# Reshaping a minibinder for secondary thiamine-phosphate synthase

The target is a bacterial secondary thiamine-phosphate synthase.

Target sequence: MNWYKDTLTIRTHGKGLYPFTPLVTERLRRWGAREGLCCLYVQHTSASLVISENYDPTAKMDLETFMERLVPENQTWFRHTLEGADDSPSHIRAMLTQPSLTIPIDDGALSLGTWQGIYLFEHRNHPQARSVLLRVLDV

Starting binder: SYRDLTDEEADELADYLSGYSLDEIVKFFDKLSEDDALKVFAYFYVQDQGKAKKLLEKFKKENPEFYKELMKYMNQ

Co-folded model of the target and the binder:
Amino acid sequence: MNWYKDTLTIRTHGKGLYPFTPLVTERLRRWGAREGLCCLYVQHTSASLVISENYDPTAKMDLETFMERLVPENQTWFRHTLEGADDSPSHIRAMLTQPSLTIPIDDGALSLGTWQGIYLFEHRNHPQARSVLLRVLDV
Amino acid sequence: SYRDLTDEEADELADYLSGYSLDEIVKFFDKLSEDDALKVFAYFYVQDQGKAKKLLEKFKKENPEFYKELMKYMNQ
Repeated sequence: MNWYKDTLTIRTHGKGLYPFTPLVTERLRRWGAREGLCCLYVQHTSASLVISENYDPTAKMDLETFMERLVPENQTWFRHTLEGADDSPSHIRAMLTQPSLTIPIDDGALSLGTWQGIYLFEHRNHPQARSVLLRVLDV
Repeated sequence: SYRDLTDEEADELADYLSGYSLDEIVKFFDKLSEDDALKVFAYFYVQDQGKAKKLLEKFKKENPEFYKELMKYMNQ
């Protein structure tokens, strides 16, 4: 049984979904992980993780548009306002999505369906460097 | 063999390569070990998925063995 650890850095340039599946699968190849669990954890309160369709780009555009409509900036009930207009919405958007993912590893590969991709969901408007912990238990 | 690229070095190289034509990028990839090439491509994909997909089509034609390795780890 092996325990593999890395930290992935995803550079973002504004709100949206950033595909990063190849960074994960390259580590699995590098480590020779065959059977087990892959855990991803985003170390930020203003970004999150989503598994979504990676085939038709309009699918991710609909998710991005939906989130903009659901959690607009500058609501009168926001009390957390000193970190910019996008900061309070970013926390709400992160709360509505996931800080972590657990994905099975079978036969040396993530057990993703054909159309599933792993995305970092950036909720801030400005460039960011996002840390995603990668933890792999290879049994 | 030479030391493998760190993830930071691969990320920087991918960013540097983004300013080149697809033909030039393929030639740079030919100079890398397979392990380094997979790492650089992963960062290239994250930085510019659209151009990375076009680069895949170039690899399919010009380096099919590397293309097969990439496709093991790519989203569709």

All structures and binding outcomes here are computed predictions, and none has been measured.

## The binder's third helix and target Leu23

The first mutant is Tyr43→Trp/Tyr45→Phe. Binder Tyr43 rests on target Leu23 and hydrogen-bonds to Arg27, while binder Tyr45 lies against target Pro19 and Pro22. It ranks about level with the start, which stays the running best. Both new rings keep the packing, and the lost bond to Arg27 appears dispensable.

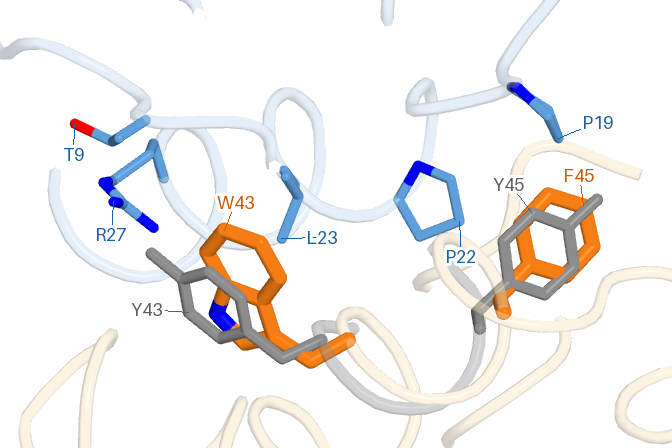
Tyr43→Trp/Tyr45→Phe, with old side chains gray, new ones orange, and target residues including Pro19, Pro22 and Leu23 blue. Throughout, dashed lines are the polar contacts of just the one model drawn; the text goes by what most predictions agree on, which may be fewer bonds.

Lys39→Glu/Ala42→Thr/Gln76→Phe changes a lysine near target Arg30, an alanine against target Pro22 and Leu23, and a glutamine grazing target Asn54. This ranks worse. The binder shifts and loses several contacts with target Arg29. Repulsion between Glu39 and target Glu26 may contribute, as may added bulk at 42.

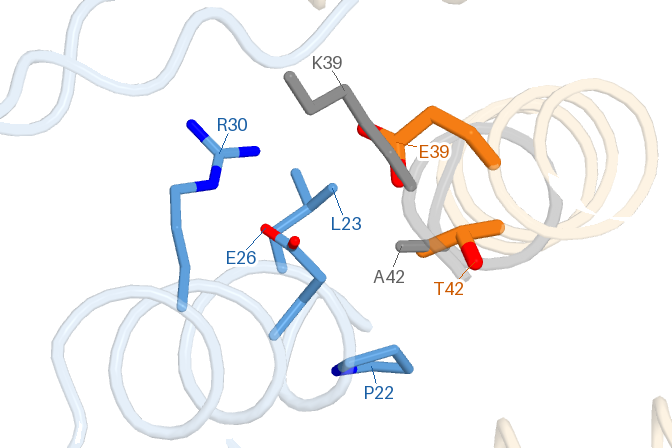
Lys39→Glu/Ala42→Thr with target Pro22, Leu23, Glu26 and Arg30.

Tyr43→Asp replaces the ring on target Leu23 with a short acid. The mutant ranks lower and cannot be placed reliably, probably because a charge suits this greasy spot poorly.

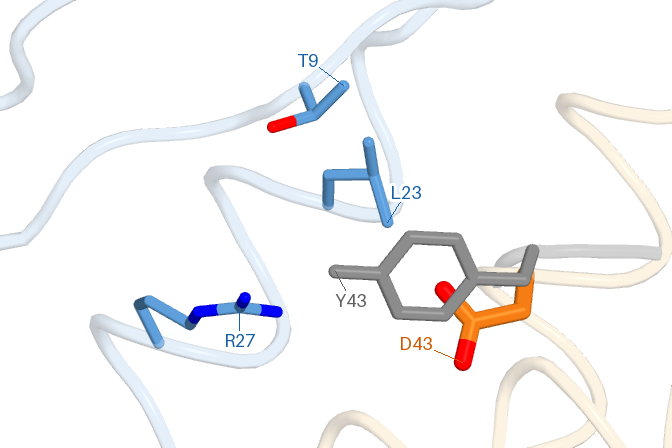
Tyr43→Asp beside target Thr9, Leu23 and Arg27.

In Leu38→Asn/Val46→Trp/Tyr73→Glu, the old leucine and tyrosine both lean on target Arg29, and the valine on target Phe20 and Leu23. It ranks far worse, with no dependable binding mode. Tryptophan may be too large, though the other substitutions also remove packing surface.

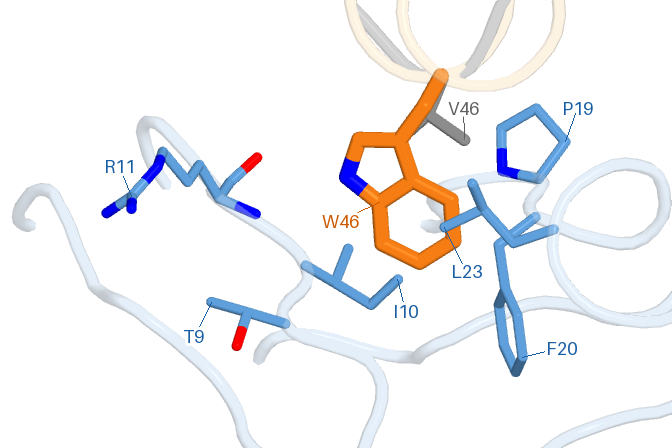
Val46→Trp overlaid on the earlier pose, near target Pro19, Phe20 and Leu23.

Val46→Ala trims that same valine. The ranking hardly moves. Alanine still reaches target Leu23 but not Phe20, suggesting that the Phe20 contact adds little.

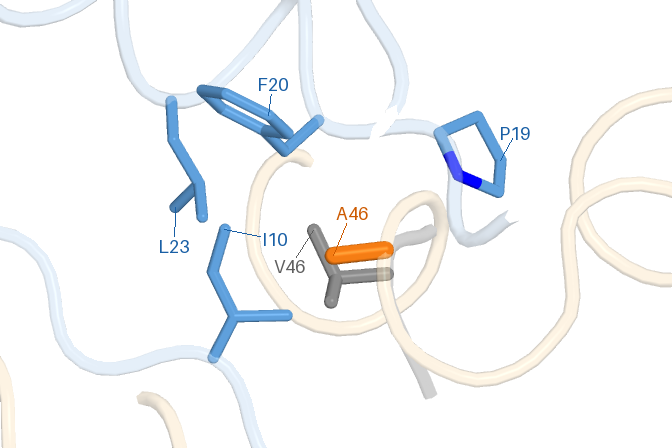
Val46→Ala with target Phe20 and Leu23.

Val46→Thr/Tyr73→Met gives position 46 a hydroxyl and replaces the fifth-helix ring lying on target Thr25 and Arg29. The pair ranks better and becomes the running best. Thr46 hydrogen-bonds to the backbone of target Pro19, while flexible Met73 settles against target Pro22 and Glu26, keeping the backbone bond to Thr25. Either could explain the gain.

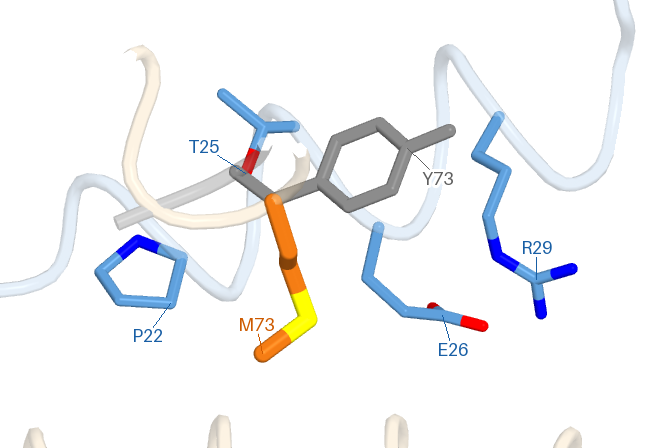
Tyr73→Met among target Pro22, Thr25, Glu26 and Arg29.

## The target's strand and the binder's tail

Asp7→Glu/Asp11→Gly/Asp35→Asn/Met74→Gly alters three acids that pair with target Arg11, Arg27, Arg29 and Arg30, plus a methionine touching target Pro22. The result ranks far lower, and its placement is uncertain. Lost charges, lost packing and helix-loosening glycines are all plausible causes.

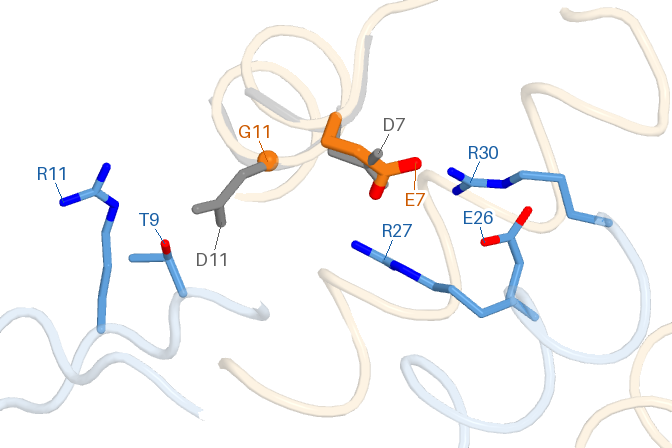
Asp7→Glu/Asp11→Gly overlaid on the earlier pose, with target Arg11, Arg27 and Arg30.

Next comes Asp11→Ile/Tyr43→Gln/Lys53→Tyr. Asp11 pairs with target Arg11, Tyr43 contacts target Leu23 and Arg27, and Lys53 bonds to the target backbone at Asn54 and Tyr55. It ranks higher, and all three substitutions carry forward. Ile11 lies against target Thr9 and Arg11, while Tyr53 only brushes target Asn54. Gln43 keeps the Leu23 contact and hydrogen-bonds to the Thr9 backbone. A closer fit along this strand may outweigh the lost polar contacts.

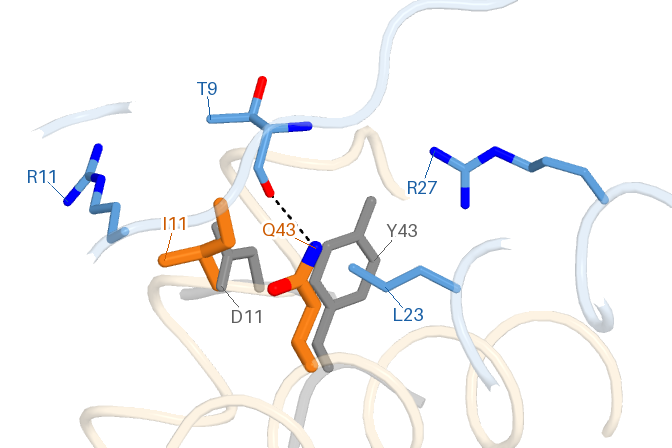
Asp11→Ile/Tyr43→Gln with target Thr9, Arg11 and Leu23.

Of the residues changed in Glu62→Lys/Asn63→Asp/Asn75→Gly, only Asn75 steadily engages the target, at the backbone of Leu110. The mutant ranks much the same and is set aside. That hydrogen bond disappears, apparently at little cost.

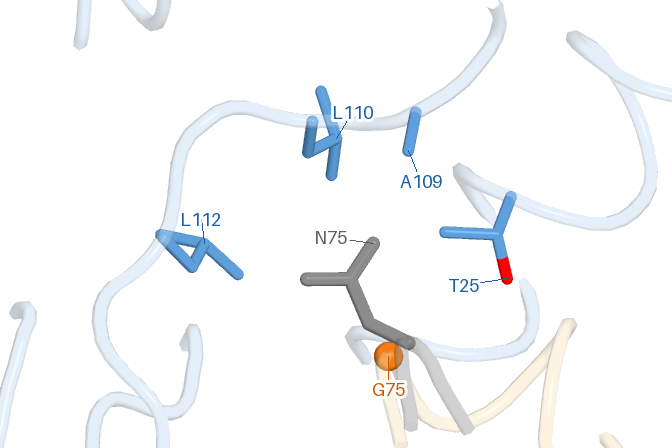
Asn75→Gly near target Leu110 and Leu112.

## Around target Glu26 and the arginines

Lys39→Arg keeps a positive charge at a site close to target Arg30. It ranks better, making it the running best. Arg39 lies along target Glu26 and forms a salt bridge with it, and binder Asp4 gains packing against Arg30. Arginine's reach and broad charged tip probably make this pairing worthwhile despite the target arginines nearby.

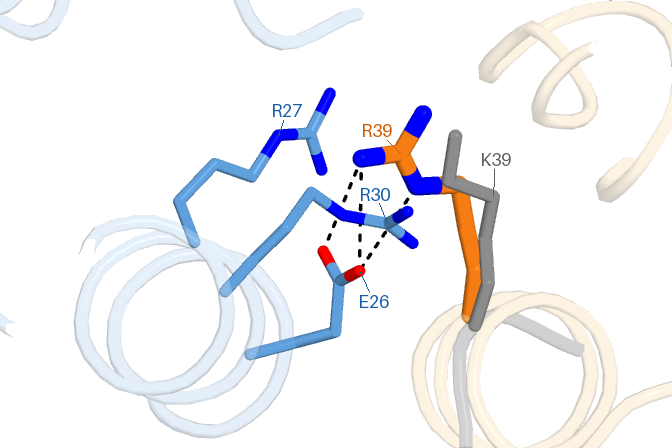
Lys39→Arg beside target Glu26, Arg27 and Arg30.

Asp4→Glu/Arg39→Lys/Lys51→Leu changes those partners of target Arg30 and Glu26, along with a lysine off the interface. This one ranks far worse. The Glu26 bridge is gone, Glu4 only skims Arg30, and binder Asp7 releases target Thr9. Given the previous mutant, losing Arg39 likely explains part of the drop.

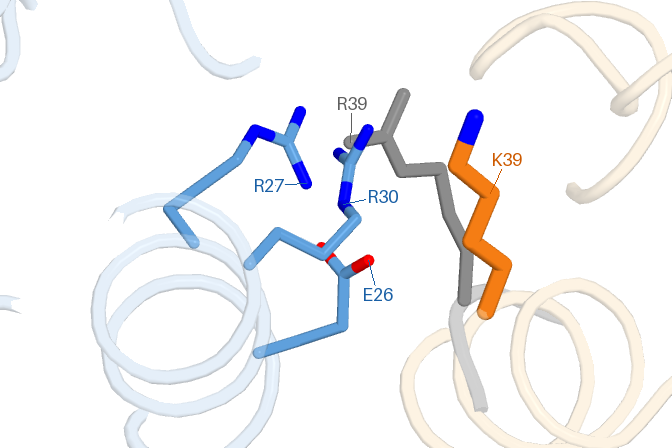
Arg39→Lys with target Glu26, Arg27 and Arg30.

Ala10→Met/Gln43→Tyr/Thr46→Val/Met73→Tyr swaps a noncontacting alanine and restores three starting residues at sites touching target Thr9, Pro19 and Pro22, respectively. It ranks lower. The binder moves, and although the restored residues all find packing, positions 43 and 46 lose their bonds to the target backbone. Those bonds may help set the pose.

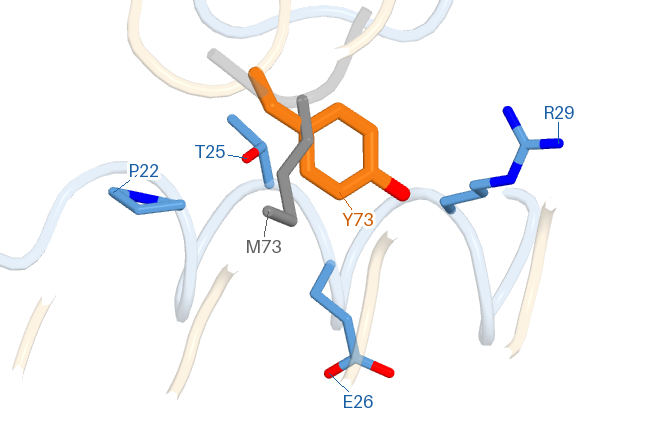
Met73→Tyr among target Pro22, Thr25, Glu26 and Arg29.

Glu65→Lys reverses a fifth-helix charge with no lasting target contact. The ranking is essentially unchanged, so the running best stands. Lys65 also stays clear, and a new bridge from binder Glu12 to target Arg11 brings no evident benefit.

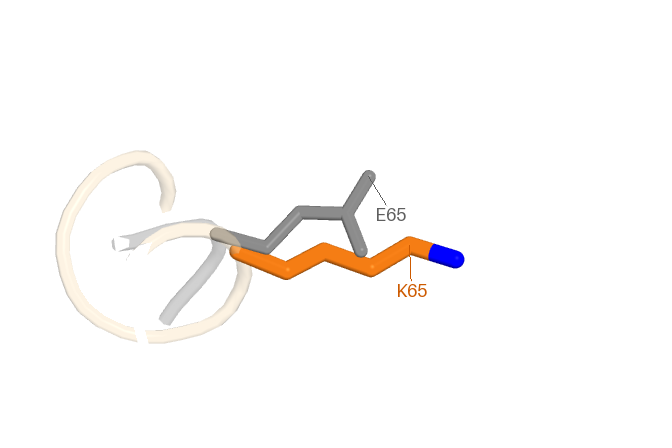
Glu65→Lys, with no target residue close enough to draw.

Arg39→Asp puts an acid in place of target Glu26's partner. The mutant ranks far lower. Asp39 does pair with target Arg30, but it sits near the like-charged Glu26, and binder Asp4 loses its own hold on Arg30. The new bridge seems a poor trade.

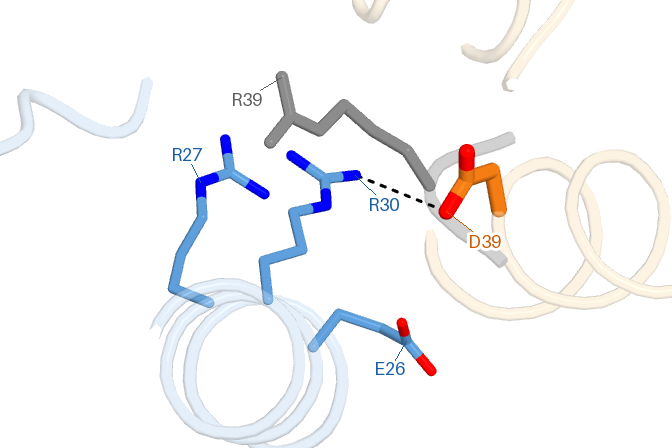
Arg39→Asp beside target Glu26, Arg27 and Arg30.

Glu12→Asp shortens a first-helix acid that has no steady partner. It ranks about the same and is not kept. Asp12 forms a salt bridge with target Arg11, again suggesting that an extra pairing there counts for little.

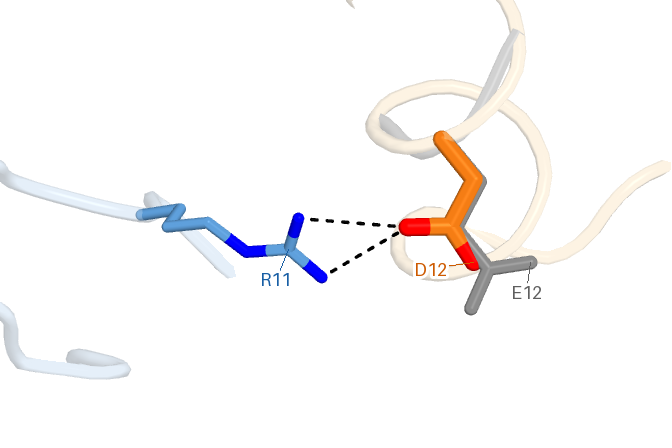
Glu12→Asp with target Arg11.

## The target's prolines and the surrounding rim

In Asp4→Glu/Asp30→Ser/Gln49→Val/Gly50→Lys, Asp4 starts out paired with target Arg30 and Gln49 touches target Pro19 and Asn54; the other two make no steady contact. The combination ranks higher and becomes the running best. Glu4 holds the Arg30 bridge, Val49 stays on Pro19, and binder Met74 and Asn75 gain contacts with target Asn54, Leu112 and Gly113. Valine may suit the nonpolar proline, but no single substitution can take the credit.

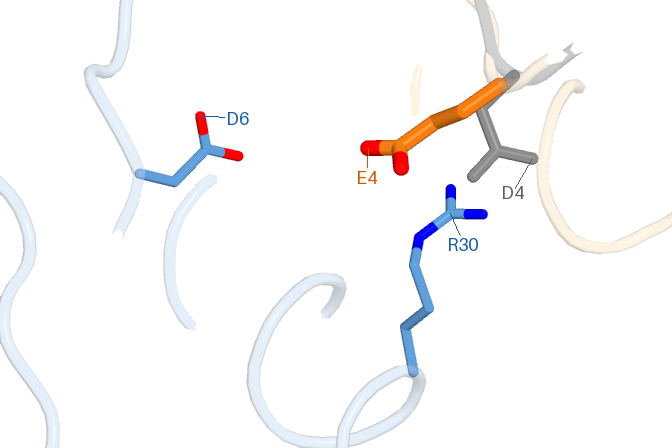
Asp4→Glu near target Asp6 and Arg30.

Asp15→Val/Arg39→Asp/Thr46→Val/Val49→Leu replaces the salt-bridge partners of target Arg11 and Glu26, and two residues on target Pro19. It ranks far worse. Leu49 still meets Pro19, but both bridges and the threonine's hydrogen bond vanish. Asp39, already costly alone, is the leading suspect.

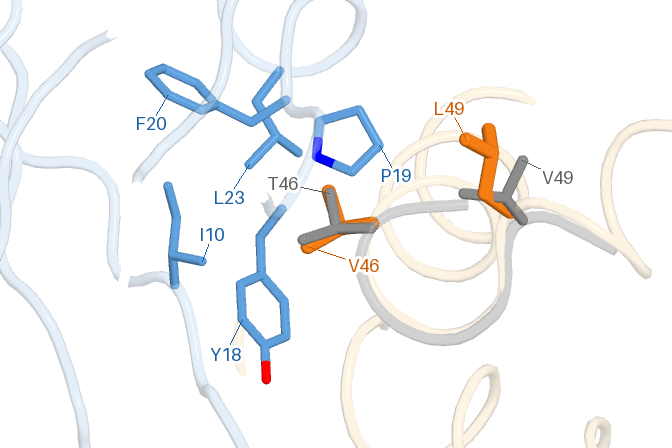
Thr46→Val/Val49→Leu with target Pro19, Phe20 and Leu23.

Ala42→Tyr puts a ring where a methyl group meets target Pro22 and Leu23. This ranks far lower, and no reliable pose emerges. The binder's helix probably sits too close here to leave room for tyrosine.

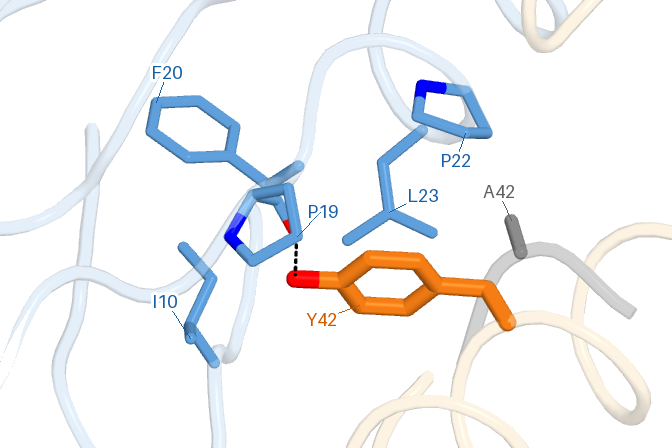
Ala42→Tyr beside target Phe20, Pro22 and Leu23.

Met73→Phe/Asn75→Leu changes the methionine on target Pro22 and Glu26 and the asparagine bonded to the target backbone at Gly113 and Gln116. The pair ranks worse. Phe73 leans on target Arg29 instead, Leu75 finds no steady partner, and its neighbors release target Asn54. Position 75 tolerated glycine earlier, when it made different contacts, so either substitution could be responsible.

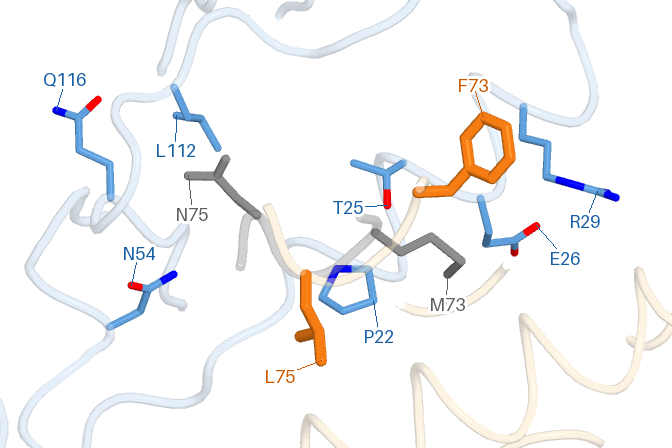
Met73→Phe/Asn75→Leu with target Pro22, Arg29, Asn54 and Leu112.

## The whole interface

The overall best design carries Asp4→Glu/Asp11→Ile/Asp30→Ser/Lys39→Arg/Tyr43→Gln/Val46→Thr/Gln49→Val/Gly50→Lys/Lys53→Tyr/Tyr73→Met. It ranks far better than the start, with a confidently predicted interface.

Final binder: SYRELTDEEAIELADYLSGYSLDEIVKFFSKLSEDDALRVFAQFYTQDVKKAYKLLEKFKKENPEFYKELMKMMNQ

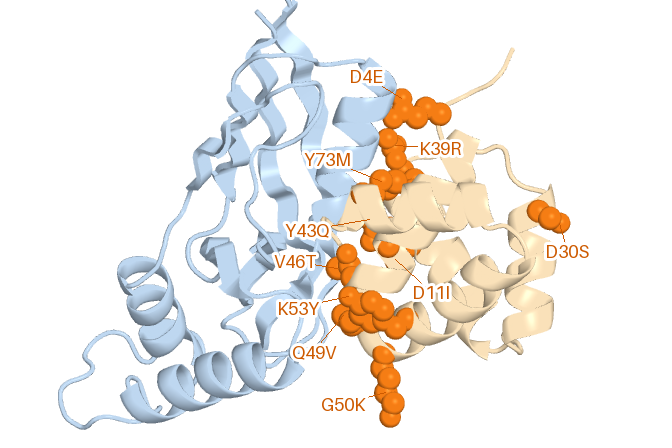
The final complex, with the target pale blue, the binder pale orange and side chains that differ from the start as orange spheres.

The predictions favor a binder helix lying close against target Pro19, Pro22 and Leu23, with a small alanine at 42, an aromatic ring at 45 and valine at 49. The higher-ranked designs add neutral polar residues that reach the target backbone, Gln43 and Thr46, along with nonpolar Ile11 and flexible Met73, although each arrived with other substitutions.

Around this core, the clearest single preference is arginine at binder position 39, paired with target Glu26. Binder acids at 4, 7, 34, 35 and 69 meet target Arg27, Arg29 and Arg30. The predictions disfavor an acid at 39 or 43, a bulky ring at 42, and combinations that strip away several packing contacts or salt bridges at once.